An arginine followed by three glycines marks this site, placing a long, charged side chain beside a stretch of strand with almost nothing covering its backbone. The target is a threonyl/alanyl tRNA synthetase SAD domain-containing protein from Lactobacillaceae, and the design is a 75-residue minibinder. All structures and binding effects here are computed, and it would take experiments to confirm them.

Target sequence: MIKPTAYDNFEKLTCTTQIAEVKNGYYAFNETVFYGEKGGQLADHGTINGLQVIDLKWDHGTLYHKVGGDLHNPIHMQVDAQTRWINTTVQSAFHLLDGYYAHQPMKIIEVSANPDSEWYIVDTKQITTQQLADVEQWMNDVIHQDIQTSFSYVKGSEYPDKAYQKYPVVRLVHFGNINTQPCGTCHVNHTSQLQSFAIIGTAKVSTGTKIYITVNQVTTDRLKKDEQVLNDVANKLSINREQILPGISDLQAKNKKLKKQLKNYRQQLARITIQQIIMKNQAVNHIHISNTSDLSILAPQLLRQIKETKLILAQFENKTYFAIVSPQNMARDILARFHQAGEIRGGGSAQIVTGNTSVSGEQLSDLFKTIL

Starting design: MIVYQQTVKLDPDDPSETFFFFALLDVDEDEDGDEESEEVRREFRRDLEEFLRENRDEITENTIIEEEIYELDDD

Predicted structure:
């Protein structure tokens, strides 16, 4: 006769027990209701005598518990219900999915039970919207049917799969006629305890298609979080929820229009600056800029209107910005000479070079005048 | 006049790492100067490629190269 495990009733969250062993700051007990991370199920959270459990370790089939203080008999354990529920229901969901995909031209090759990112991967990159809708509907039909879970235990030596024959006992989890497989994790007692199943997205990966899901309270928490984000977006835009997409389109169009208007104004200012440069007719010109791109607007316009090479200098944010504007195709040669004076960052063509430097504008001016 | 401009932002968060390259086409909208226009564009690409090669250690996944083509007003 094979005894049921302590985890055949996942809803058992409390017990009273005694200390059995203390080892390296860890406690083992005559009985425990805690589940340590094993077999793809994440560890429980909870308290022992009111102290938070900070670590759970399996050692030779015994679970060891670490808390933030000393424990004394009697021992009162409390597993966190939400953590147990979330971790259990996703395990059962994967078993049901295995049963579904046993009759499909694809199979599950990897799963994640992490509540922040629950997913499974199927071994095809070709999955249709209808195939996703079909499995989602089937899972929720199974939840509604409320199929009983059952457990059985067999000797490992008698189990057909050789990988399990080394174990003295193999626990089998049965979901009606849907799926039977070896598993040591917590499972629901009946399928309605999953509450809901939703597919929330997919991604193509190298090994197939990753399918993102939610189960039980994770579905509800996700909905509330997503609704909060949408409400926050609407509030930031000062619009109704229904107008988020058109509102973003209008904002993008307005931004594009404003950028065009700004460029037009900066070109007008550049024309004024250019007229001043032409009227003074000096080789070196100091100008004011309010944006590093002001020189890029000015330089091509200036090139059209001058006959002699000019150096344009501007101080901005503790750097000397410059443009060499040369109808005579001297700009790159002058830049090469500027590199001999210090650290110069810049480039361009024979007609226009732009750049910046920590070298003073006065130093560049003096050098430019010796070149010409 | 038509201006071909490329703006190289080696680091988009640092304005001092933004550089400008120009090709100016003096022909009316490139109609009758195909060889001259292509020579200008070829020189423009060469200058940009040389700059990128000289600064390859500063190129990252965040580096942006923007291209725009615009006309200068004829006033």

Residues numbered up to 75 are the binder's, and all higher numbers are the target's. At the start, the binder's second strand lays Phe19 and Phe21 along target Arg345 to Gly348, while Phe20, Phe22 and Leu24 meet a helical surface running from Ser293 to Leu303.

## Candidate 1: F20Y and E58D

Binder Phe20 rests against target Ser293 and Ser296, and Glu58, in the binder's helix, forms a salt bridge with Arg345. With both substitutions the modelled interaction gets stronger, making this the running best. Tyr20 keeps both serines and also reaches Thr354, while Asp58 preserves the bridge. A hydroxyl-bearing ring plausibly suits these small polar neighbours, though the two changes cannot be credited separately.

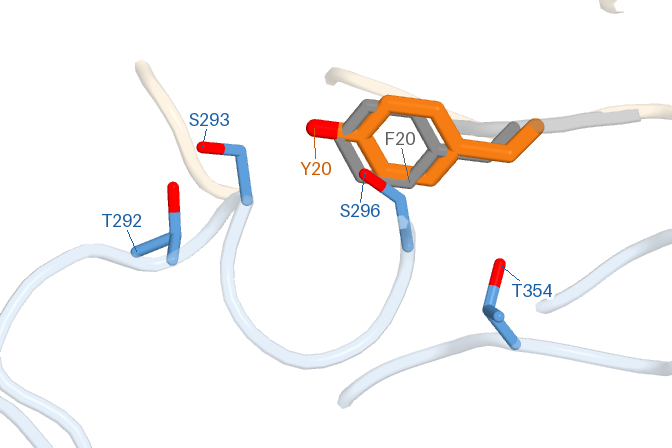
F20Y, with the old side chain in gray, the new one in orange, and target Thr292, Ser293, Ser296 and Thr354 in blue. Dashes in these pictures mark polar contacts in a single prediction; the text follows the consensus of the predictions, so the two can differ.

## Candidate 2: L72M and D73E

Leu72, on the third strand, lies against target Pro300, Gln301 and Arg304. Loop residue Asp73 pairs with Arg271 and makes a backbone hydrogen bond to Arg304. The predicted effect is neutral, so the running best stands. Met72 covers the same patch, suggesting that either hydrophobic side chain serves. Glu73 only grazes Arg271, and Asp47 loses its salt bridge to Arg332, at no evident net cost.

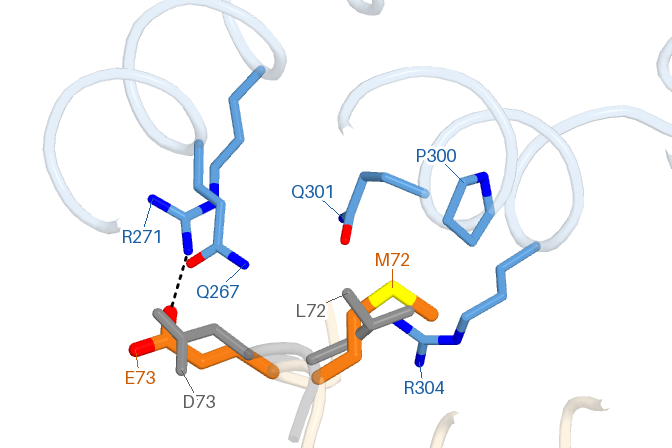
L72M and D73E near target Arg271, Pro300, Gln301 and Arg304.

## Candidate 3: E71S and D73W

Glu71, on the third strand, has no lasting target contact, whereas Asp73 engages Arg271 and Arg304. The modelled interaction stays about the same, and neither substitution is kept. Ser71 finds no partner, Trp73 merely brushes Arg304, and Asp74 loses its salt bridge to that arginine. The charge pairs of this acidic tail appear to contribute little.

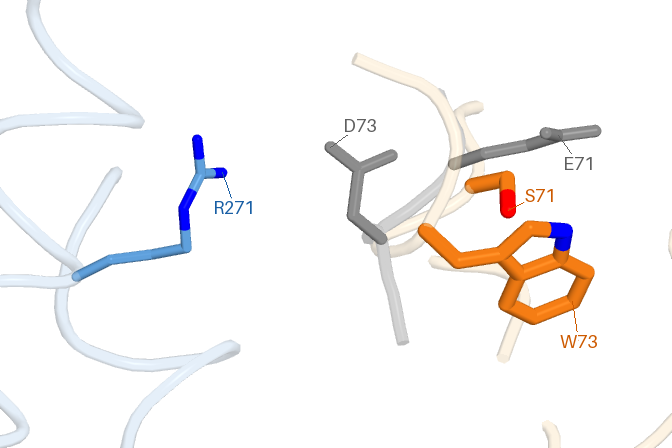
D73W and E71S, shown with target Arg271.

## Candidate 4: Y20L and L72Q

Tyr20 sits against target Ser293, Ser296 and Thr354, and Leu72 against Pro300, Gln301 and Arg304. Here the predicted effect is strongly negative, and the candidate is dropped. The binder can no longer be placed reliably, so there are no new contacts to read. Removing the ring, making position 72 polar, or both could be responsible.

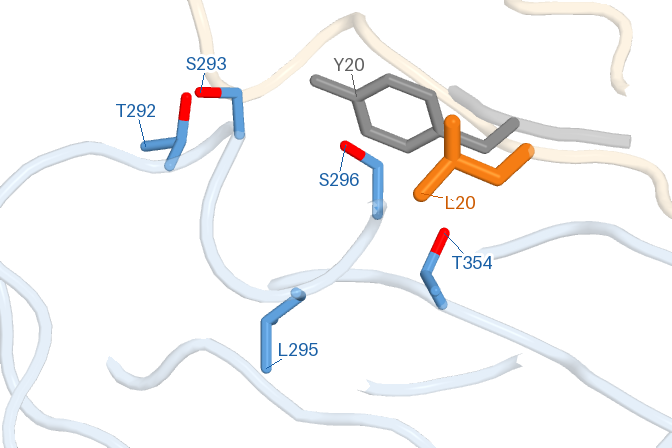
Y20L among target Ser293, Leu295, Ser296 and Thr354.

## Candidate 5: F21S and E68W

Phe21 covers target Gly347 and Gly348, while Glu68, on the third strand, pairs with Lys263. The modelled interaction gets much weaker, leaving the running best in place. Ser21 hardly reaches Gly348 and Ser349, and Trp68 has no stable partner. Tyr20 and Phe22 gain backbone hydrogen bonds to Thr354 and Ser349, respectively. Glycines expose flat backbone on which a ring can lie, so losing that cover is a likely cost, alongside the lost charge pair.

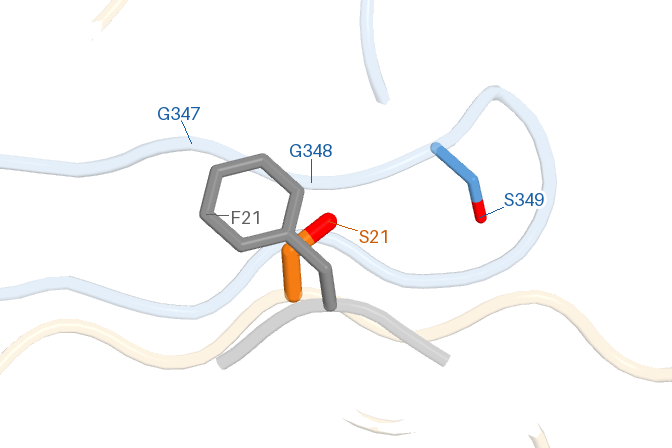
F21S beside target Gly347, Gly348 and Ser349.

## Candidate 6: N55W and D58F

Both helix residues meet target Arg345, Asn55 through a hydrogen bond and Asp58 through a salt bridge. Replacing them has a negative predicted effect, and the pair is discarded. Trp55 leans on the arginine, but Phe58 scarcely meets it. The added bulk apparently fails to repay the polar interactions it displaces.

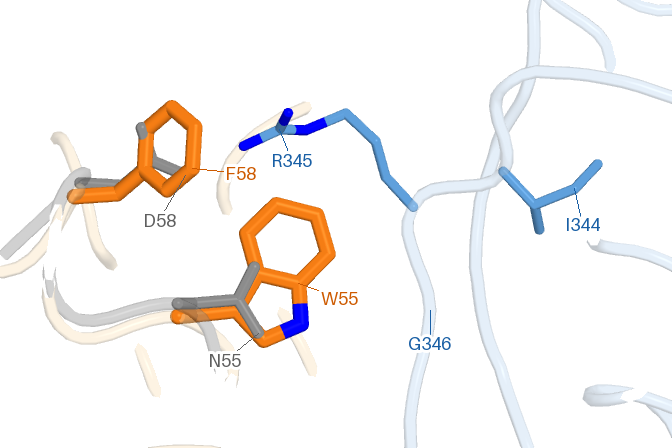
N55W and D58F with target Ile344, Arg345 and Gly346.

## Candidate 7: M1V and E17Y

Met1 begins the first strand against target Arg304, and loop residue Glu17 forms a salt bridge with Arg345. The predicted effect is positive, and both substitutions enter the running best. Val1 still touches Arg304, now joined by Leu24. Tyr17 lies against Arg345 and hydrogen-bonds to it, and Ser16 adds another hydrogen bond, while Asn55 and Asp58 let go of that arginine. Tyrosine can offer the flat guanidinium group both a ring and a polar partner, which may explain the gain, although Val1 could contribute.

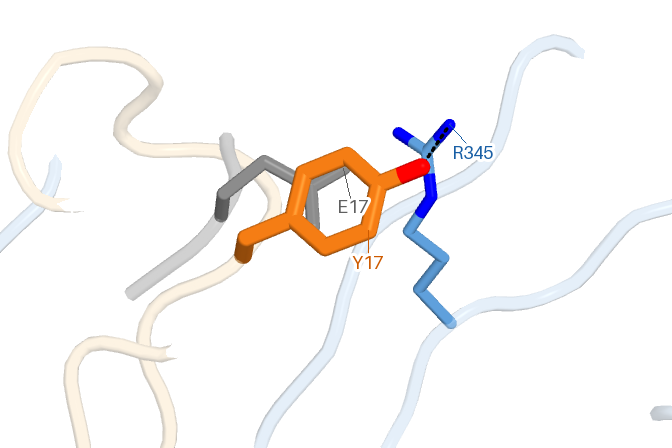
E17Y next to target Arg345.

## Candidate 8: E50S and Y70D

Helix residue Glu50 pairs with target Arg332, and Tyr70, on the third strand, rests on Lys263. Little changes in the strength of the modelled interaction, so the running best is retained. Ser50 loses contact, while Asp70 makes a salt bridge with Lys263. Elsewhere, Val3 gains Pro300 and Asp47 gains Ser349, but Leu24, Leu72 and Asp73 each shed a contact. These gains and losses may simply cancel.

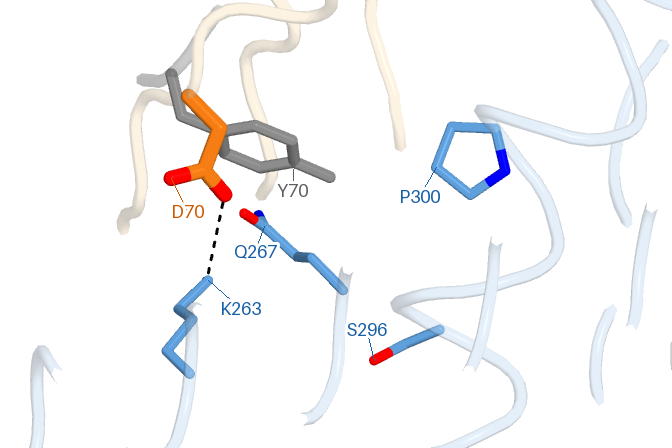
Y70D with target Lys263, Gln267, Ser296 and Pro300.

## Candidate 9: L24F and E43Q

Leu24 touches target Pro300, Leu303 and Arg304, while Glu43, in the helix, has no regular partner. The modelled interaction strengthens, giving a new running best. Phe24 keeps Pro300 and Leu303 and trades Arg304 for Ile352, and Asp73 loses its backbone hydrogen bond to Arg304. Since Gln43 also stays off the target, better filling of this hydrophobic patch is the likelier explanation, though it is not tested alone.

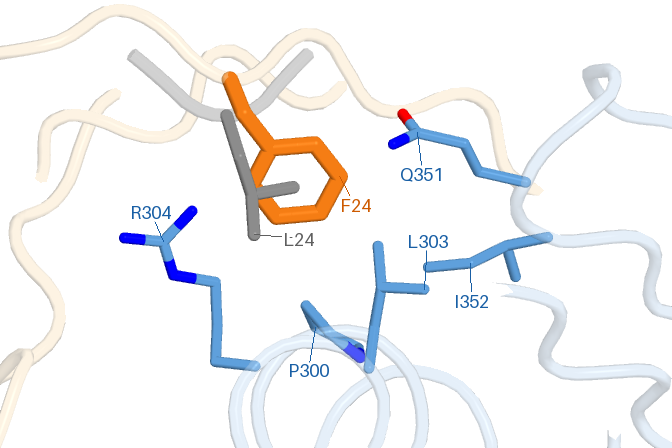
L24F among target Pro300, Leu303, Arg304 and Ile352.

## Candidate 10: E39R and R41L

Neither Glu39 nor Arg41, both in the helix, makes sustained contact with the target. The predicted effect is negligible, and the substitutions are left behind. Arg39 and Leu41 also stay clear of the interface, which probably explains the tolerance, although Tyr70 slips off Lys263.

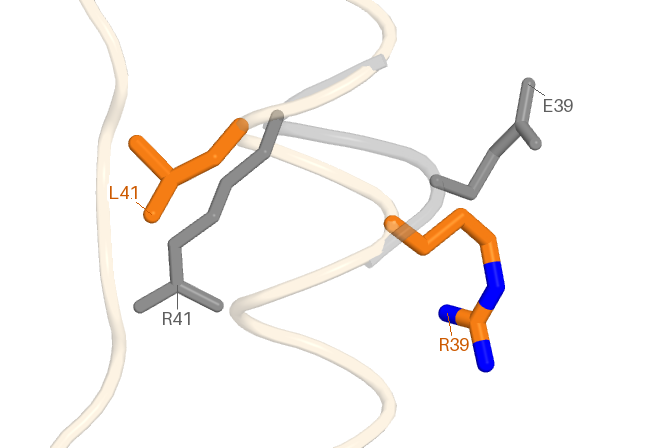
E39R and R41L, with no target residue near enough to draw.

## Candidate 11: Q6F and R53E

Gln6, on the first strand, and Arg53, in the helix, likewise lack stable target partners. The modelled interaction gets weaker, so the running best stays. Neither new residue engages the target, and Tyr70 again leaves Lys263. That same loss came without a penalty in candidate 10, so the contacts do not explain this result.

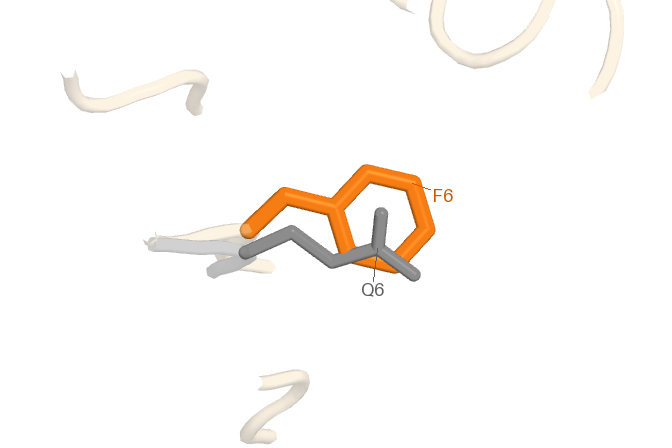
Q6F, with no target residue within drawing range.

## Candidate 12: F21L and F24Y

Phe21 spans target Gly347 and Gly348, and Phe24 nestles among Pro300, Leu303 and Ile352. A large negative effect is predicted, and neither change is carried forward. Leu21 retains only Gly348. Tyr24 exchanges Ile352 for Arg304 and hydrogen-bonds to the backbone of Pro300, while Glu54 gains a salt bridge to Arg332. Together with candidate 5, this suggests that position 21 needs a flat ring, although a hydroxyl may also sit poorly in the hydrophobic patch at position 24.

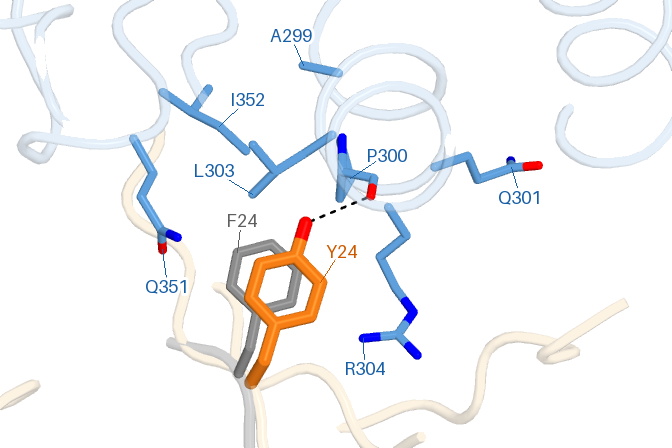
F24Y with target Pro300, Leu303, Arg304 and Ile352.

## Candidate 13: V1L and D47P

Val1 contacts target Arg304, and helix residue Asp47 lies against Ser349. The predicted effect is negative, and the running best is unchanged. Leu1 and Pro47 keep the same partners, so the contacts offer no explanation. Proline lacks the backbone NH that a helix uses for hydrogen bonding, making strain within the binder a reasonable guess.

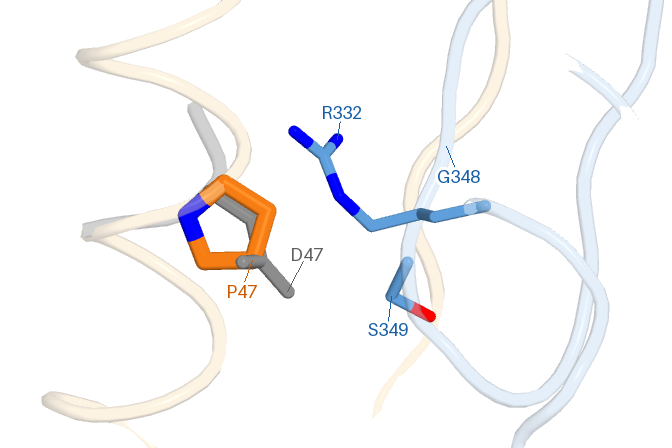
D47P near target Arg332, Gly348 and Ser349.

## Candidate 14: E50F and Y70H

Glu50 holds its salt bridge with target Arg332, and Tyr70 lies along Lys263. The modelled interaction is about as strong as before, and the pair is not adopted. Phe50 settles against Arg332, His70 only skims Lys263, and Leu72 loses Pro300. As in candidate 8, these two positions seem to accept quite different chemistry.

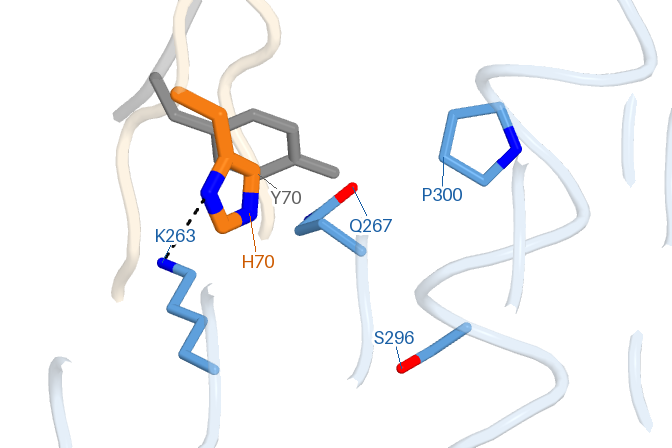
Y70H beside target Lys263, Gln267, Ser296 and Pro300.

## Candidate 15: F19I and F51K

Phe19 lies over target Arg345 and Gly346, and Phe51 reaches from the helix to Gly347. The modelled interaction becomes far weaker, and the candidate is set aside. Ile19 shifts to Gly347, and Lys51 has no lasting contact. Asp14 gains a salt bridge to Arg345 and Ser16 swaps packing for a hydrogen bond at Lys319, but Tyr20 loses Thr354 and Glu50 loses its bridge. Stripping two rings from the glycine stretch probably unsettles the wider interface, though either substitution could dominate.

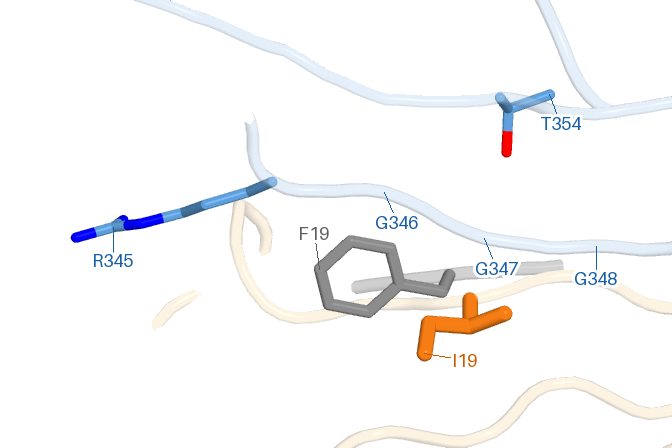
F19I along target Arg345, Gly346, Gly347 and Gly348.

## The overall best

Candidate 9 is the overall best, carrying M1V, E17Y, F20Y, L24F, E43Q and E58D. Its modelled interaction is far stronger than the starting design's, and its interface is predicted with confidence.

Final design: VIVYQQTVKLDPDDPSYTFYFFAFLDVDEDEDGDEESEEVRRQFRRDLEEFLRENRDDITENTIIEEEIYELDDD

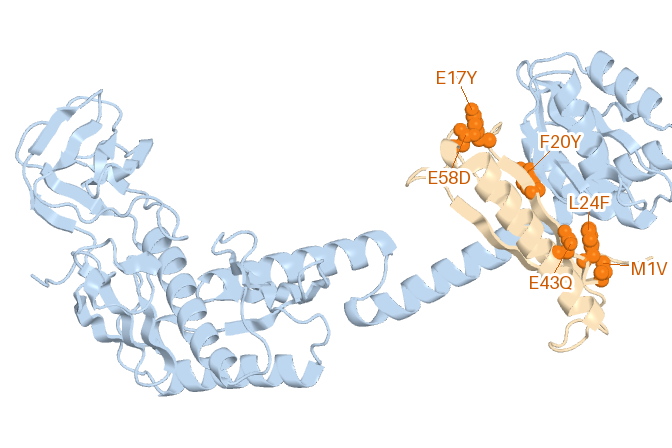
The whole final complex, with the target in pale blue, the binder in pale orange, and side chains that differ from the start as orange spheres.

The predictions favor an interface carried by aromatic side chains on the binder's second strand. Phe19 and Phe21, supported by helix residue Phe51, cover the target's glycines. Tyr20 suits the serine and threonine patch, while Phe24 and the never-varied Phe22 meet the hydrophobic surface around Pro300 and Ile352. At target Arg345, the favored design offers a ring and hydrogen bonds from loop residues Tyr17 and Ser16. Because substitutions come in pairs, these individual preferences remain inferences.

Positions 50, 70 and 73 look adaptable, and their particular contacts seem dispensable. The predictions argue against proline at helix position 47, against bulky rings replacing the polar pair at 55 and 58, and above all against exchanging the rings at 19, 20, 21 and 51 for small, aliphatic or charged side chains.